# An antibody Fv against the chaperone TorD

Target, molecular chaperone TorD from Thermodesulfobacteriota: MHQSSAVVAEQIVADRLSALLAGLAQSMDYPDLDWLTQEHWSWIKDLLDDLGWQAERQELPDTIDDDFLTALQVEYTRLFINAIPHVVAPPYGSVYLDSEGILYGPSAEKAKQFYRQQGFDLVGPNDIPDHLNHELRFVSLLLQDGRICEAEQFLRQCFHPWFGLFQDRVMGETKQPYYRVMVQLIKFFTKEEEEHDS

Starting Fv, numbered sequentially along each chain: VH: EVQLQQSGVELVRAGSSVKMSCKASGYISSSSSINWVKQRPGQGLEWIGYNYAGDSFVAYNEKFKGKTTLTVDKSSSTAYMQLRSLTSEDSAVYFCARAEIGDDGENKDYWGQGTTLTVSS VL: DIQMTQIPSSLSASLGDRVSISCRASQDINGFLNWYQQKPDGTIKLLIYFTEFLESGVPSRFSGSGSGTDYSLTISNLEQEDIATYFCQQALGVPFTFGGGTKLEIK

Folding the sequences together gives this model.
Amino acid sequence: MHQSSAVVAEQIVADRLSALLAGLAQSMDYPDLDWLTQEHWSWIKDLLDDLGWQAERQELPDTIDDDFLTALQVEYTRLFINAIPHVVAPPYGSVYLDSEGILYGPSAEKAKQFYRQQGFDLVGPNDIPDHLNHELRFVSLLLQDGRICEAEQFLRQCFHPWFGLFQDRVMGETKQPYYRVMVQLIKFFTKEEEEHDS
Amino acid sequence: EVQLQQSGVELVRAGSSVKMSCKASGYISSSSSINWVKQRPGQGLEWIGYNYAGDSFVAYNEKFKGKTTLTVDKSSSTAYMQLRSLTSEDSAVYFCARAEIGDDGENKDYWGQGTTLTVSS
Amino acid sequence: DIQMTQIPSSLSASLGDRVSISCRASQDINGFLNWYQQKPDGTIKLLIYFTEFLESGVPSRFSGSGSGTDYSLTISNLEQEDIATYFCQQALGVPFTFGGGTKLEIK
């Protein structure tokens, strides 16, 4: 005797999506050999191949070398940390949703309250709750914990209102195809779909 | 090979603090959690809390809030549990456990060998 | 907190027997139920996650089933190495509570 087929199937899908979103969040961290390994690179390439995204796959090198890593680090800093005259695409919801475009606005507070309602606090030195990578990792966490409805609610309330605007800036400004491909993958795996019994 | 190596036996005075370690073999990924579990002599298992996604998120059993602090140092792949204001009730074996979902969606679960804590008056 | 009631607390069986251990949650846990084995030397490993899925390396004589509030672990064809204490754990909500354990002995 085993549990309902629909419940099992839903959680298997959620576990796979959890792993994918965690990997994509990692791919948006500062490029570092600690995580940007040949194994992680192979995972990205295999994912693109599985999706049939050959044009995107062909824009990426087959292997990672020091020159490529340095190029990604430079572009990461330009896109997300600082650039003259302005940071190109700051990865925080408040930048896109609040009228002054400042960090730690109502979007950040909304995300923080959602985390706490689910029993979680941020720990690390980055305490801005609506940073892209925190939001993605939280969705991954909720999915892995079987909180699928809560994950959908979080995406709808805290992620979808701003991610498209962020994506548009990255797509329009990036000098590295890697970041274009990453935001396209994130969009694909976070796009709003009804999760339900089948 | 040992996937999680916990720090050794601790003998400490009541009222003091202790910080235990749990070193993972390899990088603690965004899909990993590090859980802590208490087992008093001759008793069952009690979940303390976990760090999720490396050093991003933490959750605690309410019973242990204020008593414990859970952290992860990603550069050394080491999780830590600090217990404060120790009493004899804190004497137990403490386990860490790493849970993660691999790239294929496969489950991976590993347990450390446990750290025995004895609190003396 | 979700209370987990595990029955029996101890069990004695012969080699080759089939035994079952029951675990009941105080509320519907929607299949978020794990089973762990603790050997006499104190080491712990996951046997089964999400009600029925075997962790890698776990023999197929272990199986899990259940739904809602009622779950069970079955060990078919008992072997000497199965001497251990078995724990269920709900994984639906913090705190992730364990059952009280079932000590299995081979007579």
């Amino acid at each position: 005797m085993h549990q309902s087929s629909a419940v099992v199937a839903e959680q298997i899908v959620a576990d796979r999506l959890s792993a994918l979103l965690a990997g994509l969040a990692q791919s948006m961290d500062y490029p570092d050999l600690d995580w940007l390994t040949q194994e992680h690179w192979s995972w990205i390439k295999d994912l693109l191949d599985d999706l049939g995204w050959q044009a995107e796959r062909q824009e990426l090198p087959d292997t990672i070398d020091d020159d490529f890593l340095t190029a990604l680090q430079v572009e990461y800093t330009r896109l997300f940390i600082n650039a003259i005259p302005h940071v190109v695409a700051p990865p925080y919801g408040s930048v896109y949703l609040d009228s002054e475009g400042i960090l730690y606005g109502p979007s950040a507070e909304k995300a923080k309250q959602f985390y706490r309602q689910q029993g979680f606090d941020l720990v690390g030195p980055n305490d801005i709750p609506d940073h892209l990578n925190h939001e993605l990792r939280f969705v991954s966490l909720l999915l892995q914990d079987g909180r699928i409805c809560e994950a959908e609610q979080f995406l709808r309330q805290c992620f979808h209102p701003w991610f498209g605007l962020f994506q548009d800036r990255v797509m329009g400004e990036t000098k590295q195809p890697y970041y274009r491909v990453m935001v396209q993958l994130i969009k694909f795996f976070t796009k709003e779909e009804e999760e339900h019994d089948s | 090979e040992v996937q999680l190596q916990q720090s050794g036996v601790e003998l400490v005075r009541a009222g003091s603090s202790v910080k235990m370690s749990c070193k993972a073999s390899g990088y603690i990924s965004s899909s990993s959690s590090i859980n802590w579990v208490k087992q008093r002599p001759g008793q069952g298992l009690e979940w303390i809390g976990y760090n999720y996604a490396g050093d991003s998120f933490v959750a605690y059993n309410e019973k242990f809030k204020g008593k414990t602090t859970l952290t992860v140092d990603k550069s050394s792949s080491t999780a830590y549990m600090q217990l404060r204001s120790l009493t004899s009730e804190d004497s137990a074996v403490y386990f860490c456990a790493r849970a993660e979902i691999g790239d294929d969606g496969e489950n991976k679960d590993y347990w450390g060998q446990g750290t025995t804590l004895t609190v003396s008056s | 907190d979700i209370q987990m009631t595990q029955i029996p607390s101890s069990l004695s069986a012969s080699l080759g027997d089939r035994v079952s251990i029951s675990c009941r949650a105080s509320q519907d846990i929607n299949g978020f139920l794990n089973w762990y084995q603790q050997k006499p030397d104190g080491t712990i490993k996951l046997l089964i996650y999400f009600t029925e899925f075997l962790e890698s390396g776990v023999p197929s004589r272990f199986s899990g089933s259940g739904s809602g509030t009622d779950y069970s672990l079955t060990i078919s064809n008992l072997e000497q190495e199965d001497i251990a204490t078995y724990f269920c754990q709900q994984a639906l909500g913090v705190p992730f509570t364990f059952g009280g354990g079932t000590k299995l002995e081979i007579k």

All structures and binding outcomes here were predicted by computation, and none was measured.

## The CDR-H2 and CDR-L2 loops

The first mutant changed heavy-chain Tyr52 to Phe. The tyrosine had packed against target Leu141 and Gln144 and hydrogen-bonded to the latter. Put simply, the mutant was predicted to stick much less tightly than the starting design, which remained the template. No reliable pose emerged; the lost hydroxyl may have mattered in this setting, though perhaps not in every one.

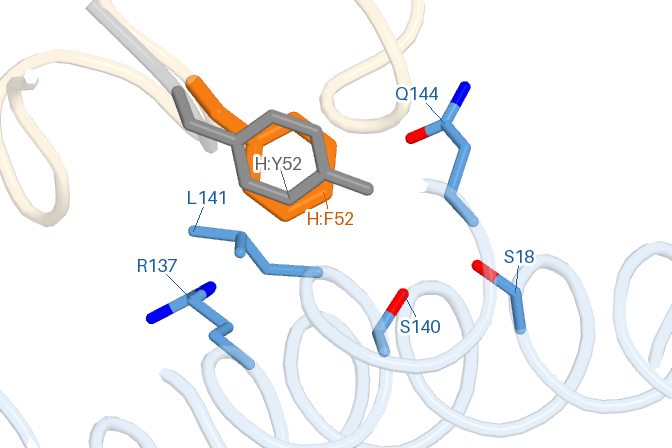
Heavy-chain Tyr52 to Phe, overlaid on the earlier pose near target Leu141 and Gln144, with the old side chain gray, the new one orange and target residues blue. Dashes in these pictures mark polar contacts in a single prediction; the description keeps to bonds found in a majority of the models.

Light-chain Phe50 to Ser replaced a ring lying against target Val8 and Gln11. Predicted binding went sharply down. The mutant could not be placed with confidence, and a small polar serine probably covered too little of this helix.

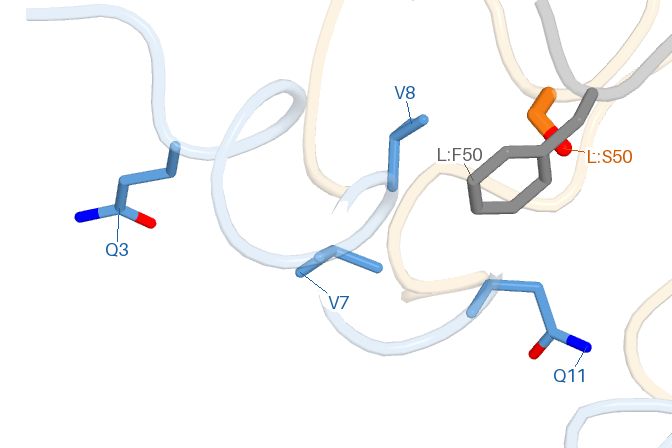
Light-chain Phe50 to Ser, with target Val8 and Gln11.

Light-chain Phe53 to Tyr altered another ring resting on target Val8. Computationally, this mutant compared very unfavorably with the template. Its pose was uncertain, but a hydroxyl may be poorly accommodated beside a nonpolar patch.

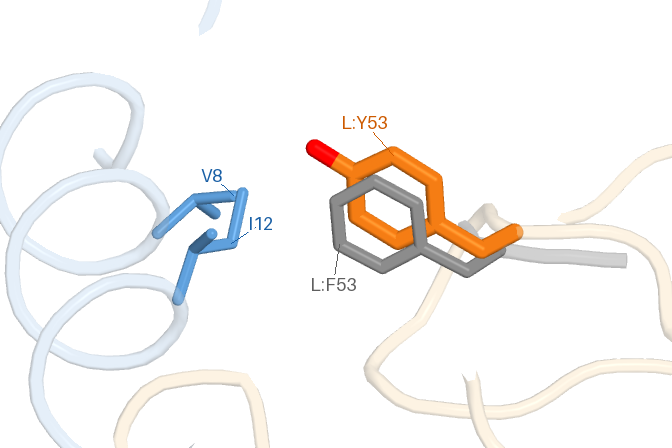
Light-chain Phe53 to Tyr, with target Val8 and Ile12.

Heavy-chain Val58 to Trp enlarged a residue that hydrogen-bonded backbone to backbone with target Asp121 and leaned on Val123. The mutant was expected to associate far less readily. No dependable model resulted, and the bulky indole may have obstructed the close approach of the backbones.

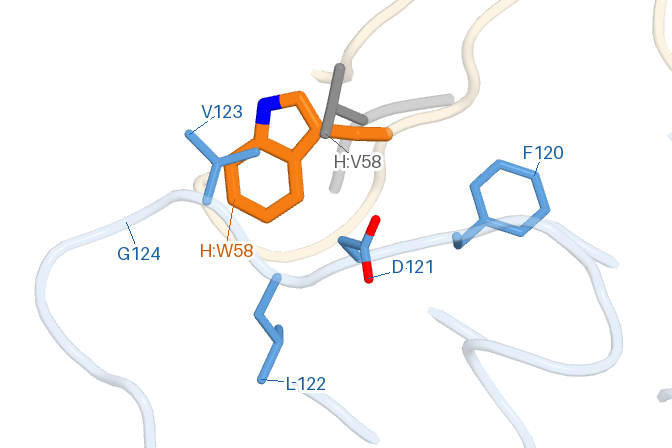
Heavy-chain Val58 to Trp, overlaid on the earlier pose beside target Asp121 and Val123.

## Around target Asp145 and Val123

Light-chain Phe96 to Tyr added a hydroxyl to a ring that only grazed target Asp145. The predicted consequence was greatly strengthened binding, and this mutant became the template. Tyr96 hydrogen-bonded to Asp145, while heavy-chain Tyr50 lost its own bond to that residue and heavy-chain Tyr27 gained contact with target Asp34. The carboxylate probably found a better-placed donor in the new tyrosine.

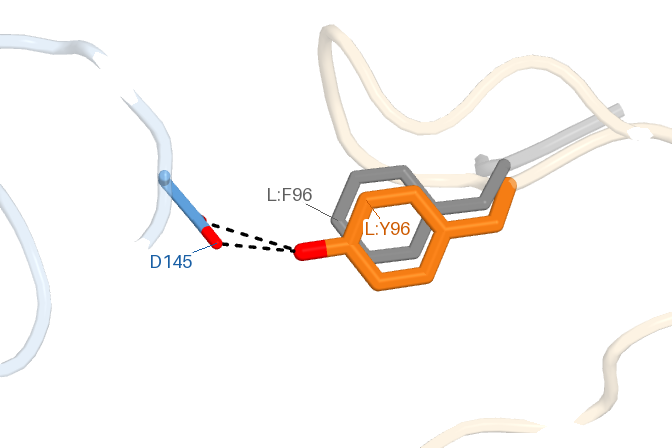
Light-chain Phe96 to Tyr, with target Asp145.

Heavy-chain Ser56 to Tyr changed a residue whose backbone bonded to that of target Val123. With tyrosine in place, the binder fell far short of the template in the predictions. The backbone bond survived and the ring reached target His134 and Arg137, but heavy-chain Phe57 lost contact with target Leu141. The large ring may have unsettled its well-seated neighbor.

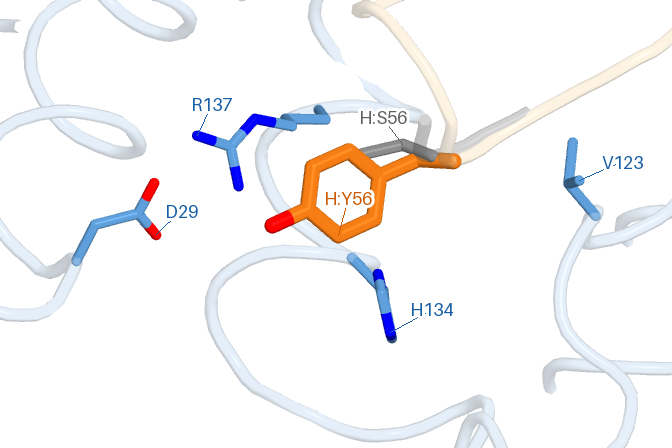
Heavy-chain Ser56 to Tyr, with target Val123, His134 and Arg137.

The next mutant combined heavy-chain Ala53 to Leu, Ser56 to Gly and Gly102 to Tyr with light-chain Gly31 to Ser. Ala53 had rested on target Arg137 and Ser56 had bonded to Val123, while Gly102 and Gly31 skimmed target Ala19 and Gln3, respectively. In short, it was predicted to hold the target much more loosely. Without a trustworthy pose, no single change could be blamed.

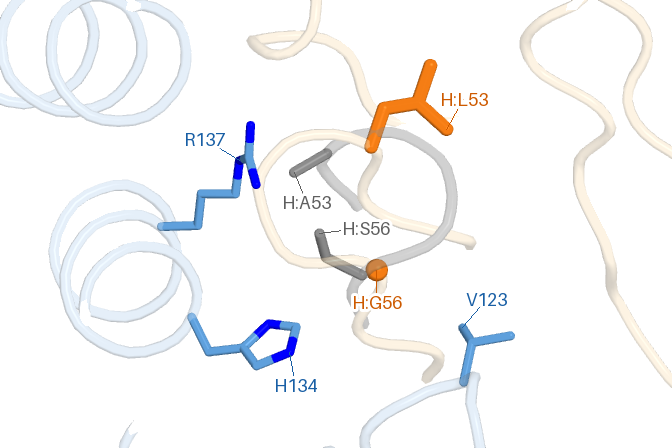
Heavy-chain Ser56 to Gly and Ala53 to Leu, overlaid on the earlier pose near target Val123, His134 and Arg137.

Heavy-chain Tyr52 to His and Ala59 to Val came with light-chain Phe53 to Tyr and Gly93 to Ala. On the target, Tyr52 had engaged Ser140 and Leu141, Ala59 had met Phe120, Phe53 had covered Val8, and Gly93 had brushed Arg147. Computed binding dropped steeply, and the pose was unresolved. Phe53 to Tyr had been damaging alone and may have contributed again.

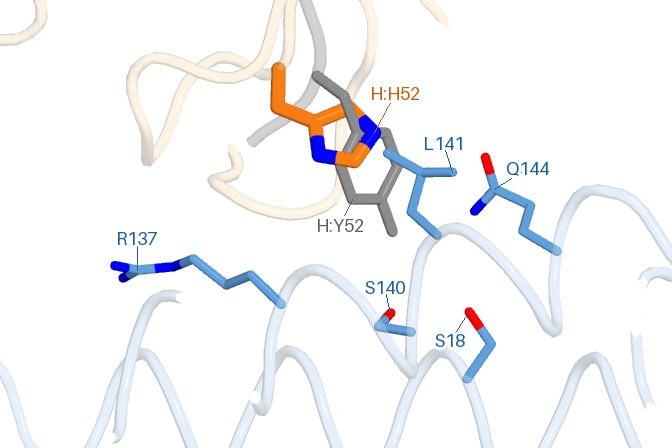
Heavy-chain Tyr52 to His, overlaid on the earlier pose near target Ser140, Leu141 and Gln144.

## CDR-H3 and its surroundings

Heavy-chain Asn107 to Arg lengthened a residue with no persistent target contact. Computationally, the mutant bound favorably compared with the template and replaced it. Arg107 formed a salt bridge with target Asp15 and a hydrogen bond to the backbone of target Gln144. Its reach and positive charge apparently outweighed losses elsewhere, including light-chain bonds to the target's amino terminus.

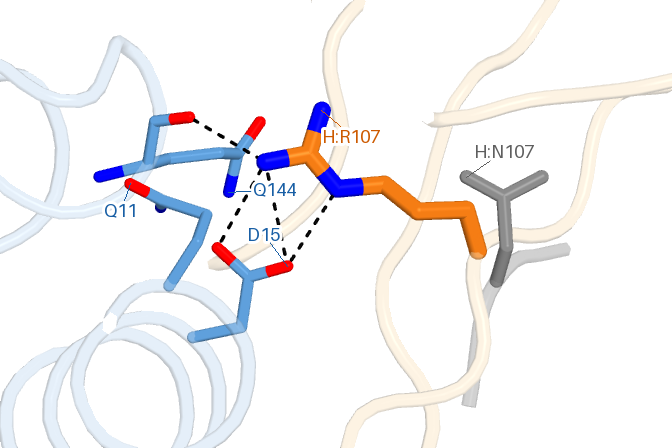
Heavy-chain Asn107 to Arg, with target Asp15 and Gln144.

Heavy-chain Ile101 to Val shortened a side chain lying against target Asp15 and Gln144. The mutant was expected to associate about as readily as the template, which was retained. Valine kept both contacts, suggesting that the extra carbon added little.

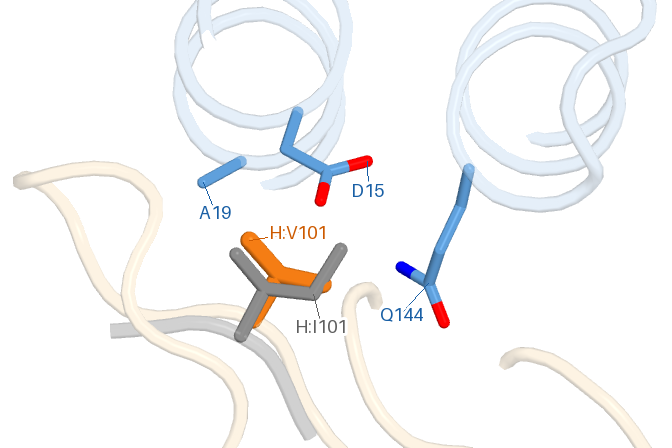
Heavy-chain Ile101 to Val, with target Asp15 and Gln144.

Heavy-chain Ala53 to Gly and Gly102 to Tyr were joined by light-chain Gly31 to Asn and Phe32 to Met. Ala53 had touched target Arg137, Phe32 had lain on target Gln11 and Gly146, and neither glycine had a stable partner. The modelled consequence was strengthened binding, making this the new template. Asn31 reached target Ser4 and Val8, and Met32 added target Asp145 to the former contacts. Gly53 and Tyr102 made only glancing contact. Broader light-chain coverage may have helped, as may the loss of a like-charge approach between heavy-chain Lys74 and target Arg137, but no change was isolated.

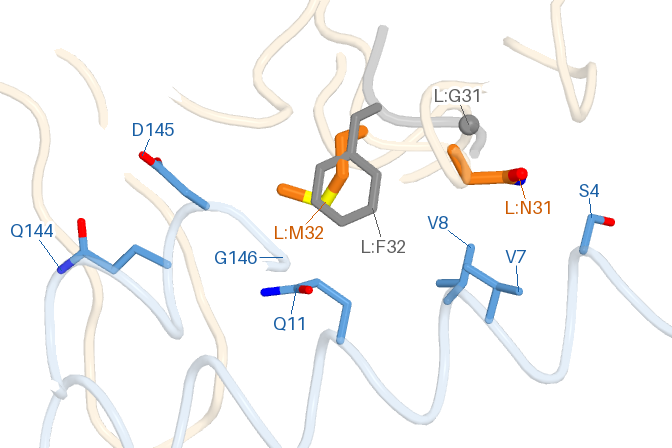
Light-chain Phe32 to Met and Gly31 to Asn, with target Ser4, Val8, Gln11, Asp145 and Gly146.

Heavy-chain Ile101 to Ser put a polar group where isoleucine had met target Asp15 and Gln144. The mutant matched the template in predicted binding and was not adopted. Serine hydrogen-bonded to both residues, perhaps compensating for its smaller surface.

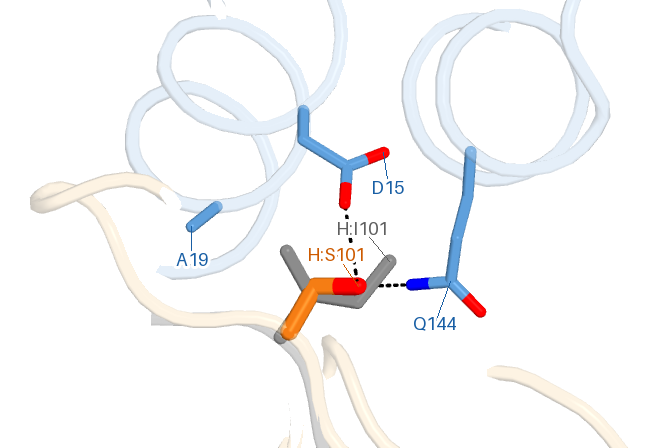
Heavy-chain Ile101 to Ser, with target Asp15 and Gln144.

## Across the heavy-chain face

Another mutant carried heavy-chain Ser30 to Thr, Gly53 to Ala, Val58 to Thr and Arg107 to Asn. On the target, Ser30 had engaged Ala22 and Arg137, Gly53 had grazed Arg137, Val58 had met Asp121 and Val123, and Arg107 had held Asp15 and Gln144. Put simply, it was predicted to grip far less tightly. The pose shifted, Thr30 lost the serine's contacts and Asn107 found no steady partner, although Thr58 kept its backbone bond. Losing the salt bridge probably contributed, but the other changes could also have played a part.

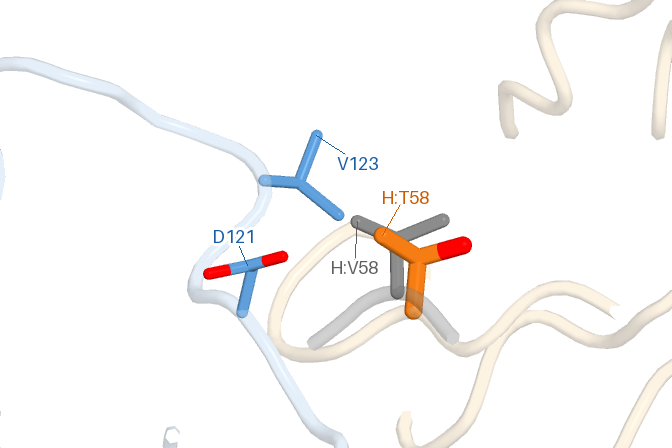
Heavy-chain Val58 to Thr, with target Asp121 and Val123.

Heavy-chain Tyr52 to Phe and Ile101 to Pro accompanied light-chain Phe50 to Leu and Glu52 to Phe. Tyr52 had bonded to target Ser140 and Gln144, and Ile101 had touched target Asp15 and Gln144. In the light chain, Phe50 had covered target Gln11, Ile12 and Asp15, while Glu52 skimmed target Val8. Predicted binding was essentially flat, and the template stayed.

Heavy-chain Phe52 packed against target Arg137, Ser140, Leu141 and Gln144 without hydrogen bonds, and Pro101 met target Ala19 and Gln144. Light-chain Leu50 and Phe52 both reached target Val8. The tyrosine hydroxyl was thus dispensable here, possibly because of the accompanying changes or those already in the template.

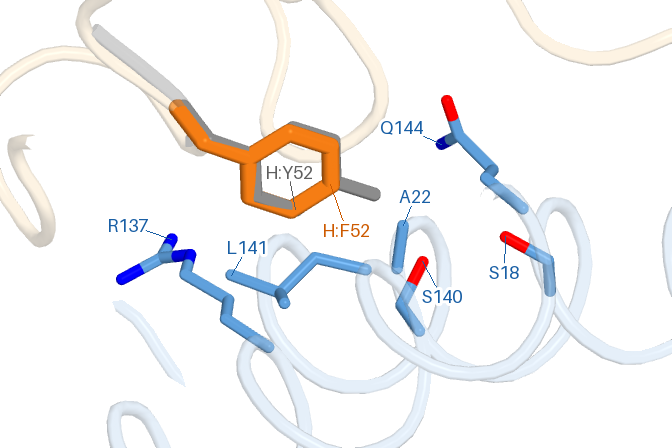
Heavy-chain Tyr52 to Phe, with target Arg137, Ser140, Leu141 and Gln144.

Heavy-chain Ser56 to Thr added a methyl group at the backbone pairing with target Val123. Computationally, the mutant bound comparably to the template and did not replace it. Threonine kept the bond and touched target His134 and Arg137, as tyrosine had. These contacts seemed to offer little, and size probably separated the two outcomes.

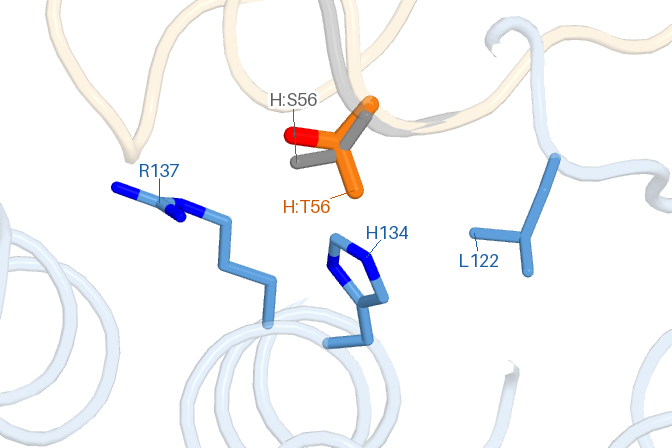
Heavy-chain Ser56 to Thr, with target His134 and Arg137.

## What TorD asks of a binder

The best design carried heavy-chain Ala53 to Gly, Gly102 to Tyr and Asn107 to Arg, with light-chain Gly31 to Asn, Phe32 to Met and Phe96 to Tyr. Its interface was confidently modelled, and its predicted binding far exceeded that of the start.

Its sequence: VH: EVQLQQSGVELVRAGSSVKMSCKASGYISSSSSINWVKQRPGQGLEWIGYNYGGDSFVAYNEKFKGKTTLTVDKSSSTAYMQLRSLTSEDSAVYFCARAEIYDDGERKDYWGQGTTLTVSS VL: DIQMTQIPSSLSASLGDRVSISCRASQDINNMLNWYQQKPDGTIKLLIYFTEFLESGVPSRFSGSGSGTDYSLTISNLEQEDIATYFCQQALGVPYTFGGGTKLEIK

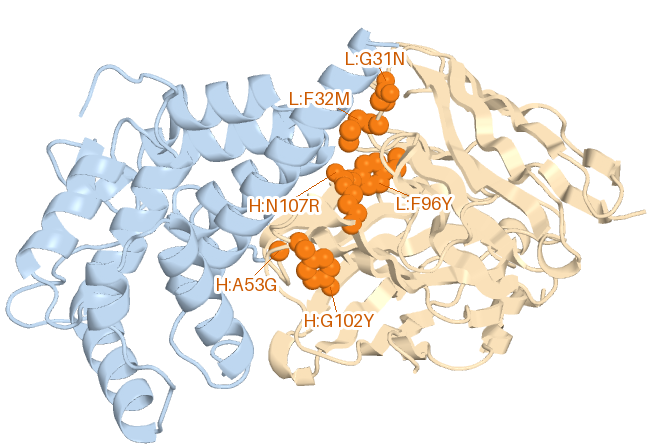
The final complex, with the target pale blue, the binder pale orange and side chains differing from the start as orange spheres.

The predictions favored well-placed partners for the target's acidic residues: a hydroxyl donor at light-chain position 96 for Asp145, and a long cationic side chain at heavy-chain position 107 for Asp15. Heavy-chain Phe57, never varied, sat among target Tyr115, Phe120, Leu122, His134, Arg137, Phe138 and Leu141. Compact residues at heavy-chain positions 56 and 58 suited the flanking backbone bonds to target Val123 and Asp121.

Nonpolar side chains at light-chain positions 50 and 53 were preferred against the helix bearing target Val8 and Ile12. Tyrosine was the safest choice at heavy-chain position 52, with phenylalanine tolerated only in a later combination, whereas heavy-chain position 101 accepted both nonpolar and small polar residues. The predictions argued against large rings at heavy-chain positions 56 and 58, serine at light-chain position 50 and tyrosine at light-chain position 53.